# Minibinder variants against an Acidobacteriota laccase domain-containing protein

The target is a laccase domain-containing protein from Acidobacteriota.

Target sequence: MLQPTVRSPFPLTWGFSTRLDDPSILPRVRLKQVHGCGVVPATGGIQAADGIWTREPGCAVGVRVADCVPVLLAGLTPQGPWAAALHAGWRGAVAGILRQGVAVFRSQGGRPGDLVWALGPAILKCHFEVGGEVLDAAAQDPAWNDALATPGPRGKPHLDLHGFLRAQALDLGMDPGKDGTVARCTYCEPELLYSYRRGDVEGRQWGWVRIG

Starting minibinder: QEVREISAAEAKRLLRKLLRESKPIVKIEGDEIELTFPDAGVDAFFFRDDGETYVFFASASDDATDIDPEIAKYLYVMYRVPGLTLDDVRDLLR

Predicted structure:
């Protein structure tokens, strides 16, 4: 289990699973992820969305990924602790999954600067080769800058999806001093992480969080 | 979000179509059957909830392209499937 490198201001259990972790300790699947920007409260039932949040102590929420970015958020609101997990592929990032997750926190009376947060293991710019249509879509986002796309060895650009999401986080007023990101490339580390791009069609990492 | 409905016959037709196109990777846990169709770029998830069977089809990754248009129109919607059992699904997999 890889841990965010930032401390929570309240009792919190969170992390990013690896292929070495015992699957029996992981949450149950509660999201059917659609590569969109929907963020829903945990209800105990199965929901179609890409983010899930909770205020209930002992309620684990999580997302499953292989190359997409798992995003963990936690913070205090006037009503107590709040936590969320978001699934951010490039489509979700462009659709505003992080903006929507922060919007939910604000709707609960939270301030973005009070969030502790982490981007988890994902396909990083060293291996995330994309087509022009991906860059065209991402460039519409107000947080986009051209340094997020770099030349790749095969004549196609590579996208820095971690960097793109971090730029969105800062634009939303999230504190860079509370960033606990685990910058590990899923493609680079086959002994530790699953990568769909590398051929792992079944295995997934969890990014998950529980208050308490 | 919004749950729609398809018939058991339609759900079986879609599953047979995927089975002809790709050998699935099958994961069965209790009342849940997850199917990964690598050659179709599609995942199918069958599960029981509150006495009903549901199916969910998704693109296998952000990178999956060229998904059959007949399958693509069912992606990312949760379908309630009256009358379908998980045994019906398992029977089609053998």
């Amino acid at each position: 289990m890889l841990q965010p490198t930032v401390r929570s201001p309240f009792p919190l259990t969170w992390g990013f699973s690896t292929r070495l972790d015992d699957p029996s300790i992981l949450p149950r699947v509660r999201l059917k992820q659609v590569h969109g920007c929907g963020v829903v409260p945990a209800t105990g039932g199965i929901q179609a969305a890409d983010g899930i949040w909770t205020r209930e102590p002992g309620c684990a929420v999580g997302v499953r990924v292989a190359d997409c970015v798992p995003v963990l958020l936690a913070g205090l609101t006037p009503q107590g602790p709040w936590a969320a997990a978001l699934h951010a592929g490039w489509r979700g990032a462009v659709a505003g999954i992080l903006r929507q997750g922060v919007a939910v926190f604000r709707s609960q009376g939270g301030r973005p600067g009070d969030l502790v947060w982490a981007l988890g293991p994902a396909i990083l710019k060293c291996h995330f080769e994309v087509g022009g249509e991906v860059l065209d879509a991402a460039a519409q986002d107000p947080a986009w800058n051209d340094a997020l796309a770099t030349p790749g060895p095969r004549g196609k650009p590579h996208l820095d999806l971690h960097g793109f999401l971090r730029a969105q986080a800062l634009d939303l007023g999230m504190d860079p001093g509370k960033d606990g990101t685990v910058a590990r490339c899923t493609y680079c580390e086959p002994e530790l992480l699953y990568s769909y791009r590398r051929g792992d069609v079944e295995g997934r990492q969890w990014g998950w969080v529980r208050i308490g | 979000q919004e749950v729609r409905e398809i018939s058991a016959a339609e759900a079986k037709r879609l599953l047979r179509k995927l089975l002809r196109e790709s050998k699935p990777i099958v994961k069965i846990e209790g009342d849940e059957i997850e199917l990964t169709f690598p050659d179709a770029g599609v995942d199918a998830f069958f599960f029981r909830d509150d006495g009903e069977t549901y199916v969910f089809f998704a693109s296998a990754s952000d990178d999956a392209t060229d998904i059959d248009p007949e399958i693509a129109k069912y992606l990312y919607v949760m379908y309630r499937v009256p009358g379908l059992t998980l045994d019906d699904v398992r029977d089609l997999l053998r």

Nothing here is measured: every structure and every effect on binding comes from a computational prediction.

## The binder's strands and the loop at position 38

Round 1 makes two swaps in the starting design, which is the first template: E to K at position 34 and F to Q at position 56. Binder E34, on strand 2, forms a salt bridge with target R64, while F56, on strand 4, lies against target K32 and V34. The pair is predicted to impair binding and is set aside. The variant cannot be placed reliably on the target. Charge repulsion from R64 and loss of nonpolar contact are both plausible causes, and this round cannot separate them.

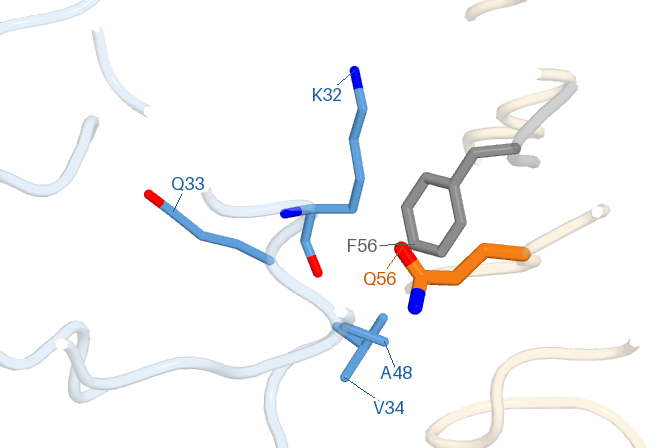
F to Q at binder position 56, with the old side chain in gray, the new one in orange, and target K32, Q33, V34 and A48 in blue. Each close-up shows one of several predicted models, with close polar atoms joined by dashes; the text counts only contacts that most of the models share.

Round 2 swaps P to I at position 38, a loop residue that rests on target V201. The variant scores below the template, so the proline stays. There is no dependable picture of the new contacts. Proline restricts the backbone, and the loop may need that stiffness to hold its shape.

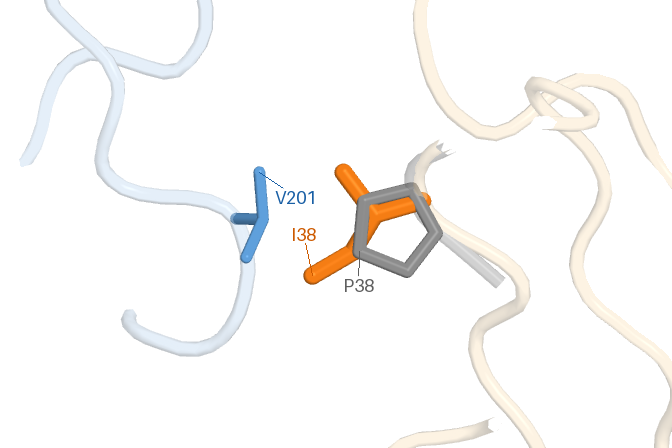
P to I at binder position 38, beside target V201.

In round 3 the swap is F to K at position 45, on strand 3, where the ring lies against target K32. The predicted effect is negative, and the template is unchanged. The binder's placement becomes uncertain, but a likely cause is that the new lysine brings a positive charge next to the target's own.

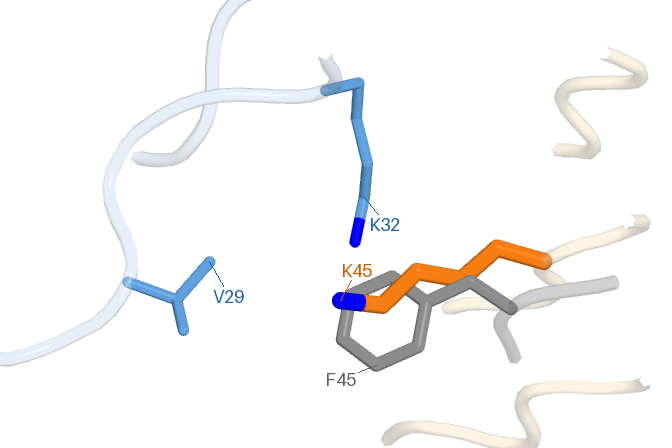
F to K at binder position 45, with target V29 and K32.

## Around target H35, R91 and Y196

Round 4 swaps S to P at position 59, on strand 4, where the serine only grazes target H35. This is predicted to improve binding, and the variant becomes the template. The proline itself makes only faint contact with target V34 and H35, and the clearer changes lie elsewhere. Binder E32 gains a salt bridge with target K32, binder A58 meets target V34, and binder D62 meets target C68. In exchange, D62 gives up its hydrogen bond to target H35 and its salt bridge with target R91, and binder Y76 leaves H35. Proline may act by fixing the backbone that leads into the D62 loop.

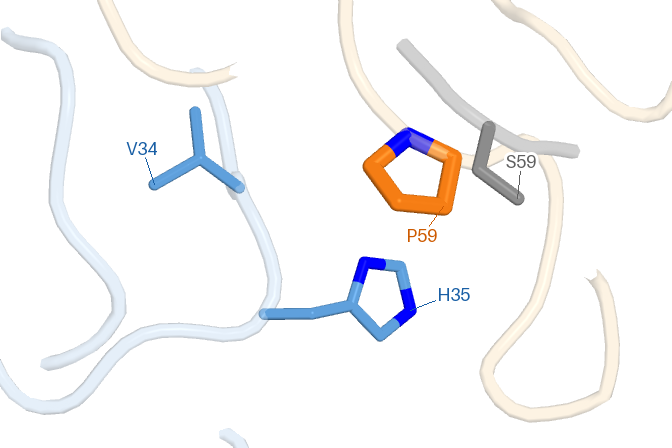
S to P at binder position 59, next to target V34 and H35.

Round 5 combines S to R at position 61 with T to K at position 65. In this binder loop, S61 sits against target Y196 and T65 brushes target R91. The variant scores far below the template and is dropped. No trustworthy bound arrangement emerges. Both swaps add long, positive side chains near target R91 and R197, so repulsion or crowding could be responsible, though neither swap is tested alone.

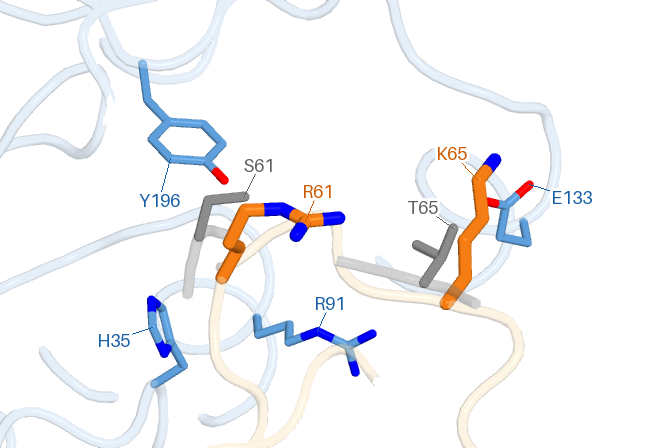
S to R at binder position 61 and T to K at position 65, with target H35, R91, E133 and Y196.

Round 6 changes the serine against target Y196 by itself, with S to H at position 61. Predicted binding is essentially unchanged, and the template keeps its serine. Histidine maintains the Y196 contact, while binder D62 trades its packing against target H35 for a hydrogen bond to it. The position apparently has room for a ring but gains nothing from this one.

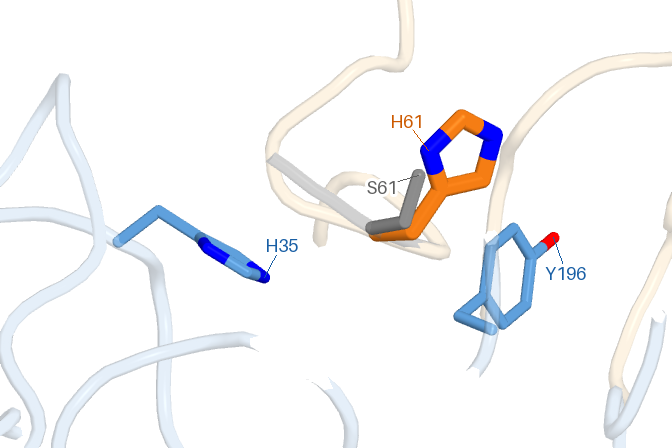
S to H at binder position 61, with target H35 and Y196.

Round 7 swaps P to L at position 59, replacing the proline that lightly touches target V34 and H35. The swap is predicted to diminish binding and is not kept. Leucine reaches target R91, but binder E32 loses its salt bridge with target R30, and binder F47 comes away from target I46. Since proline outranks both serine and leucine, backbone shape probably matters more here than side-chain reach.

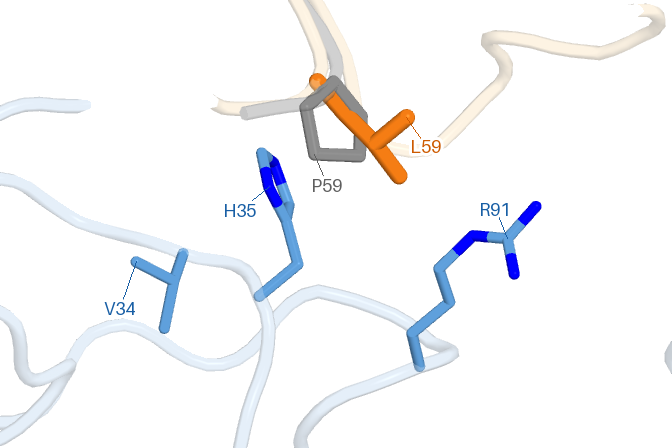
P to L at binder position 59, with target V34, H35 and R91.

## Around target K32, I46 and A48

Round 8 pairs F to Y at position 56 with T to E at position 65. Binder F56 lies on target K32 and V34, and T65 is in marginal contact with target R91. The predicted effect is negative, so neither swap carries forward. Tyrosine keeps the same partners, and binder M78 settles against target Q47 and A48, but the new glutamate ends up close to target E133. Repulsion between those acids is the most visible explanation, although the tyrosine hydroxyl could also carry a cost.

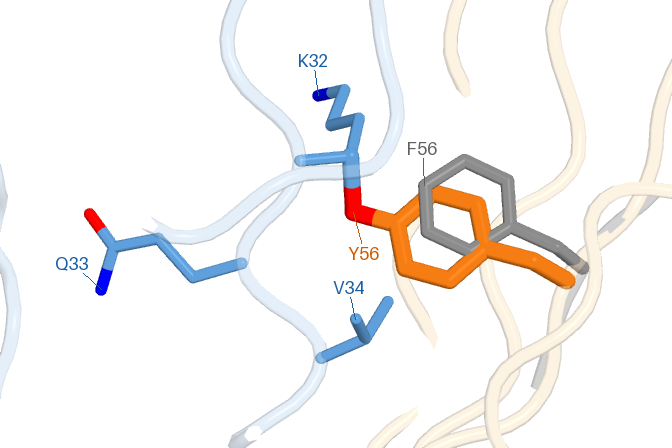
F to Y at binder position 56, with target K32, Q33 and V34.

Round 9 swaps M to R at position 78, a loop residue that just reaches target A48 in this template. The variant scores below the template, and methionine remains. Arginine finds no stable partner, and target K32 shifts a salt bridge from binder E32 to binder D43. A positive charge may be poorly suited to a spot near the target's alanine and lysine.

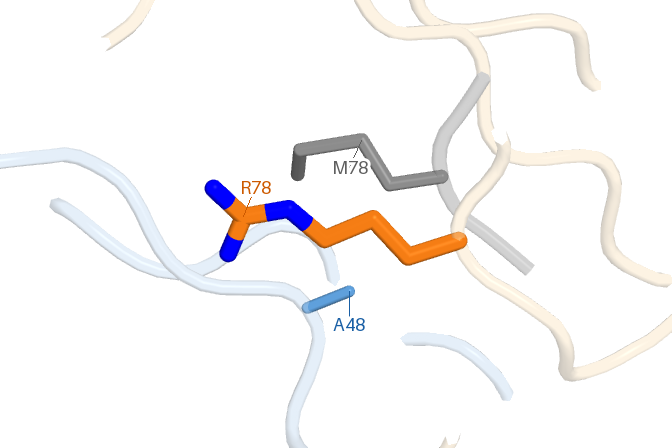
M to R at binder position 78, near target A48.

Round 10 brings E to Q at position 32 and F to W at position 56. Binder E32, on strand 2, forms salt bridges with target R30 and K32 and touches target I46, while binder F56 covers target K32 and V34. Together the swaps are predicted to impair binding, and the template stands. The modelled complex is too uncertain to read. Glutamine cannot form the salt bridges and tryptophan may be too bulky, so either could account for the result.

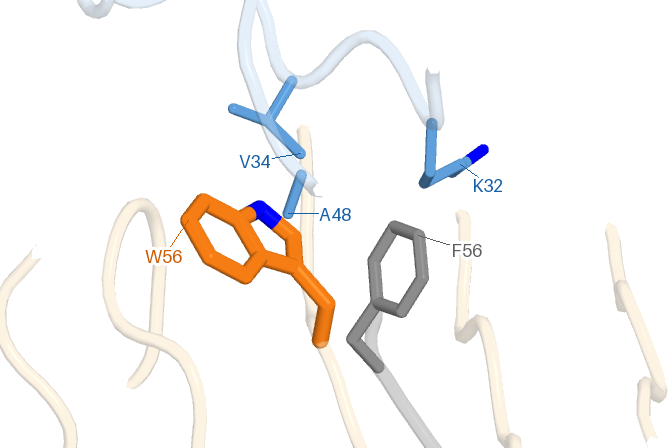
F to W at binder position 56, with target K32, V34 and A48.

Round 11 tries E to W at position 32 with S to I at position 61. These replace the glutamate that contacts target R30, K32 and I46, and the serine on target Y196. The predicted effect is strongly negative, and both swaps are discarded. The prediction does not settle on a reliable binding position. A large uncharged ring probably suits the target's basic residues poorly, and branched isoleucine may also strain the binder loop.

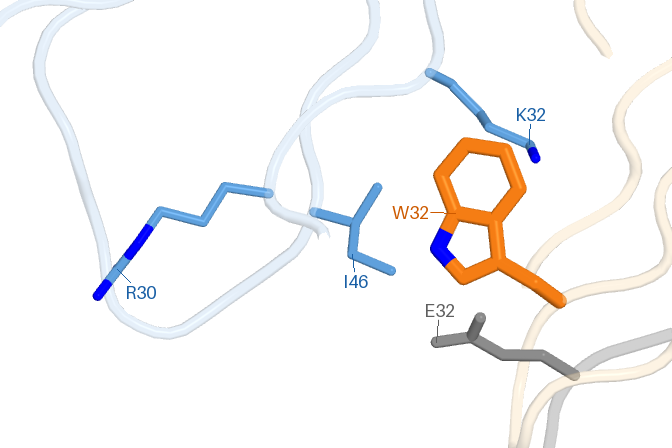
E to W at binder position 32, with target R30, K32 and I46.

Round 12 makes two swaps on strand 3: F to D at position 45 and D to Q at position 49. Binder F45 lies against target K32, whereas D49 has no lasting contact with the target. The pair is predicted to boost binding greatly, and this variant becomes the template. D45 still lies along K32 and now forms a salt bridge with it, while Q49 rests on target I46 and hydrogen bonds to its backbone.

Elsewhere, binder F47 joins in against target K32, the backbone of binder A60 hydrogen bonds to target R204, and binder D62 regains its hydrogen bond to target H35. Binder E32 lets go of target R30 and I46, and binder I25 leaves target V201. Charge pairing at position 45 would fit the drop seen with lysine in round 3, but Q49 adds contacts too, so the credit belongs to the pair.

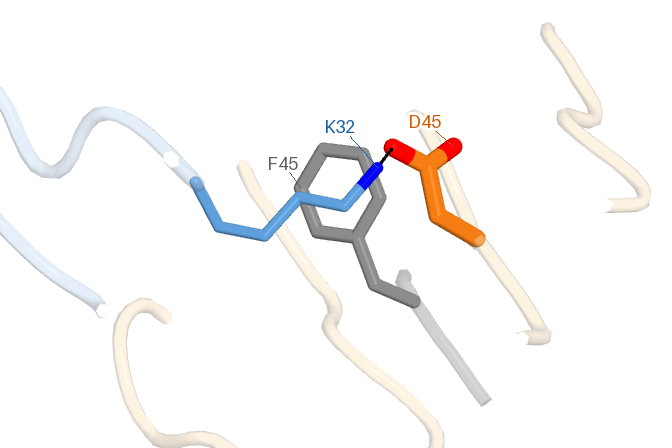
F to D at binder position 45, beside target K32.

Round 13 swaps S to V at position 61 and M to V at position 78. Binder S61 touches target Y196, and M78 now stretches across target I46, Q47 and A48. The variant scores far below the template and goes no further. V61 keeps the Y196 contact, but V78 only skims A48. Binder D45 stops packing against target K32, and the links from binder A60 to target R204 and from binder D62 to target R91 (a salt bridge) disappear, although binder I25 returns to target V201. Valine may be too short at position 78, and its branching may also disturb the loop at 61.

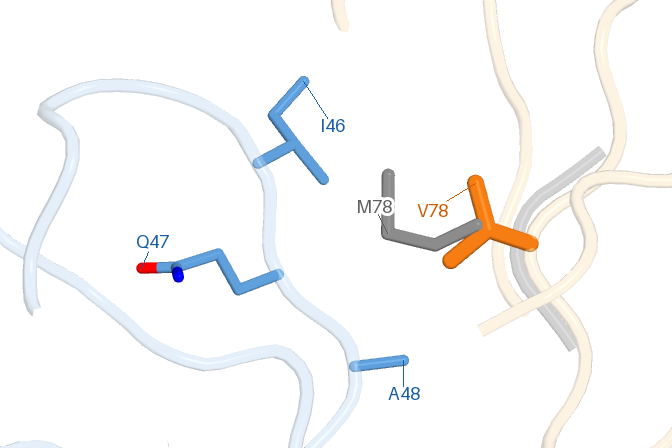
M to V at binder position 78, with target I46, Q47 and A48.

## Around target R64, K32 and V34

Round 14 swaps E to P at position 34, on strand 2, where the glutamate now forms salt bridges with target K32 and R64. This is predicted to diminish binding sharply, so glutamate is retained. Proline makes no consistent target contact. Binder D45 loses its packing against target K32 and binder Y76 leaves target H35. Binder K27 moves away from the like charge of target R64 and binder I25 meets target V201, but these do not compensate. The likely costs are the missing salt bridges and a strand distorted by proline, which cannot donate a backbone hydrogen bond.

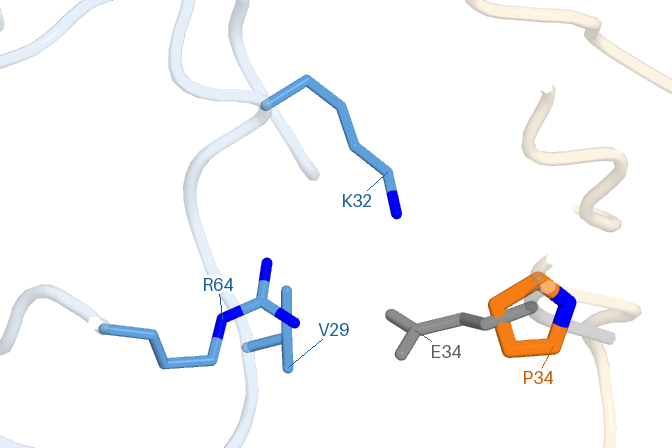
E to P at binder position 34, with target V29, K32 and R64.

Round 15 swaps F to V at position 56, replacing the ring that lies on target K32 and V34. The variant scores far above the template and takes its place. Valine contacts target K32 and A48, while binder A58 closes onto target V34, binder P59 onto target H35, and binder I25 onto target V201. Binder A60 loses its contacts with target Y196 and R204, and binder D62 loses its salt bridge with target R91. A compact, nonpolar side chain that favors strands probably lets strand 4 sit closer to the target.

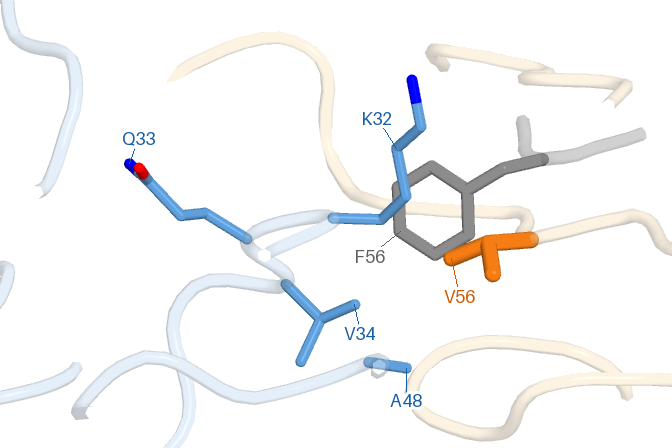
F to V at binder position 56, with target K32, Q33, V34 and A48.

## The whole interface

The round 15 design is the best overall. It differs from the start by D45, Q49, V56 and P59, scores far above it, and has a confidently predicted interface.

Final minibinder: QEVREISAAEAKRLLRKLLRESKPIVKIEGDEIELTFPDAGVDADFFRQDGETYVVFAPASDDATDIDPEIAKYLYVMYRVPGLTLDDVRDLLR

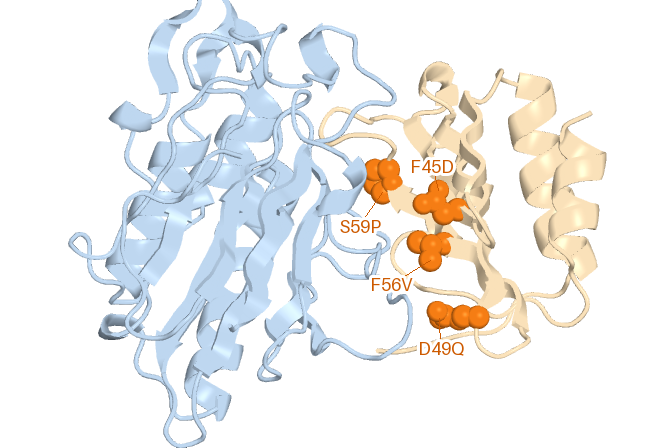
The final complex, with the target in pale blue, the binder in pale orange, and the side chains that differ from the start as orange spheres.

The predictions favor a binder that surrounds target K32 with acids at positions 32, 34 and 45, with the glutamate at 34 also reaching target R64. Beside them, binder F47 and Q49 cover target I46, though the contributions of D45 and Q49 are not separated. On strand 4, the preference is for a small nonpolar residue at 56 and proline at 59, with binder A58 and P59 lying on target V34 and H35.

In the following loop, binder D62 nestles among target H35, C68, G89, W90 and R91, and binder D63 pairs with target R197. Both look central in the model, although neither is varied. Serine and histidine serve about equally at binder position 61, while proline at 38 and methionine at 78 rank above the replacements tried.

The predictions argue against positive charge at binder positions 45 and 78, proline at 34, and leucine at 59. With less certainty, because the swaps come in pairs, they also discourage removing the acid at 32, lysine at 34, a larger ring or glutamine at 56, arginine or a branched side chain at 61, either charge at 65, and a short side chain at 78.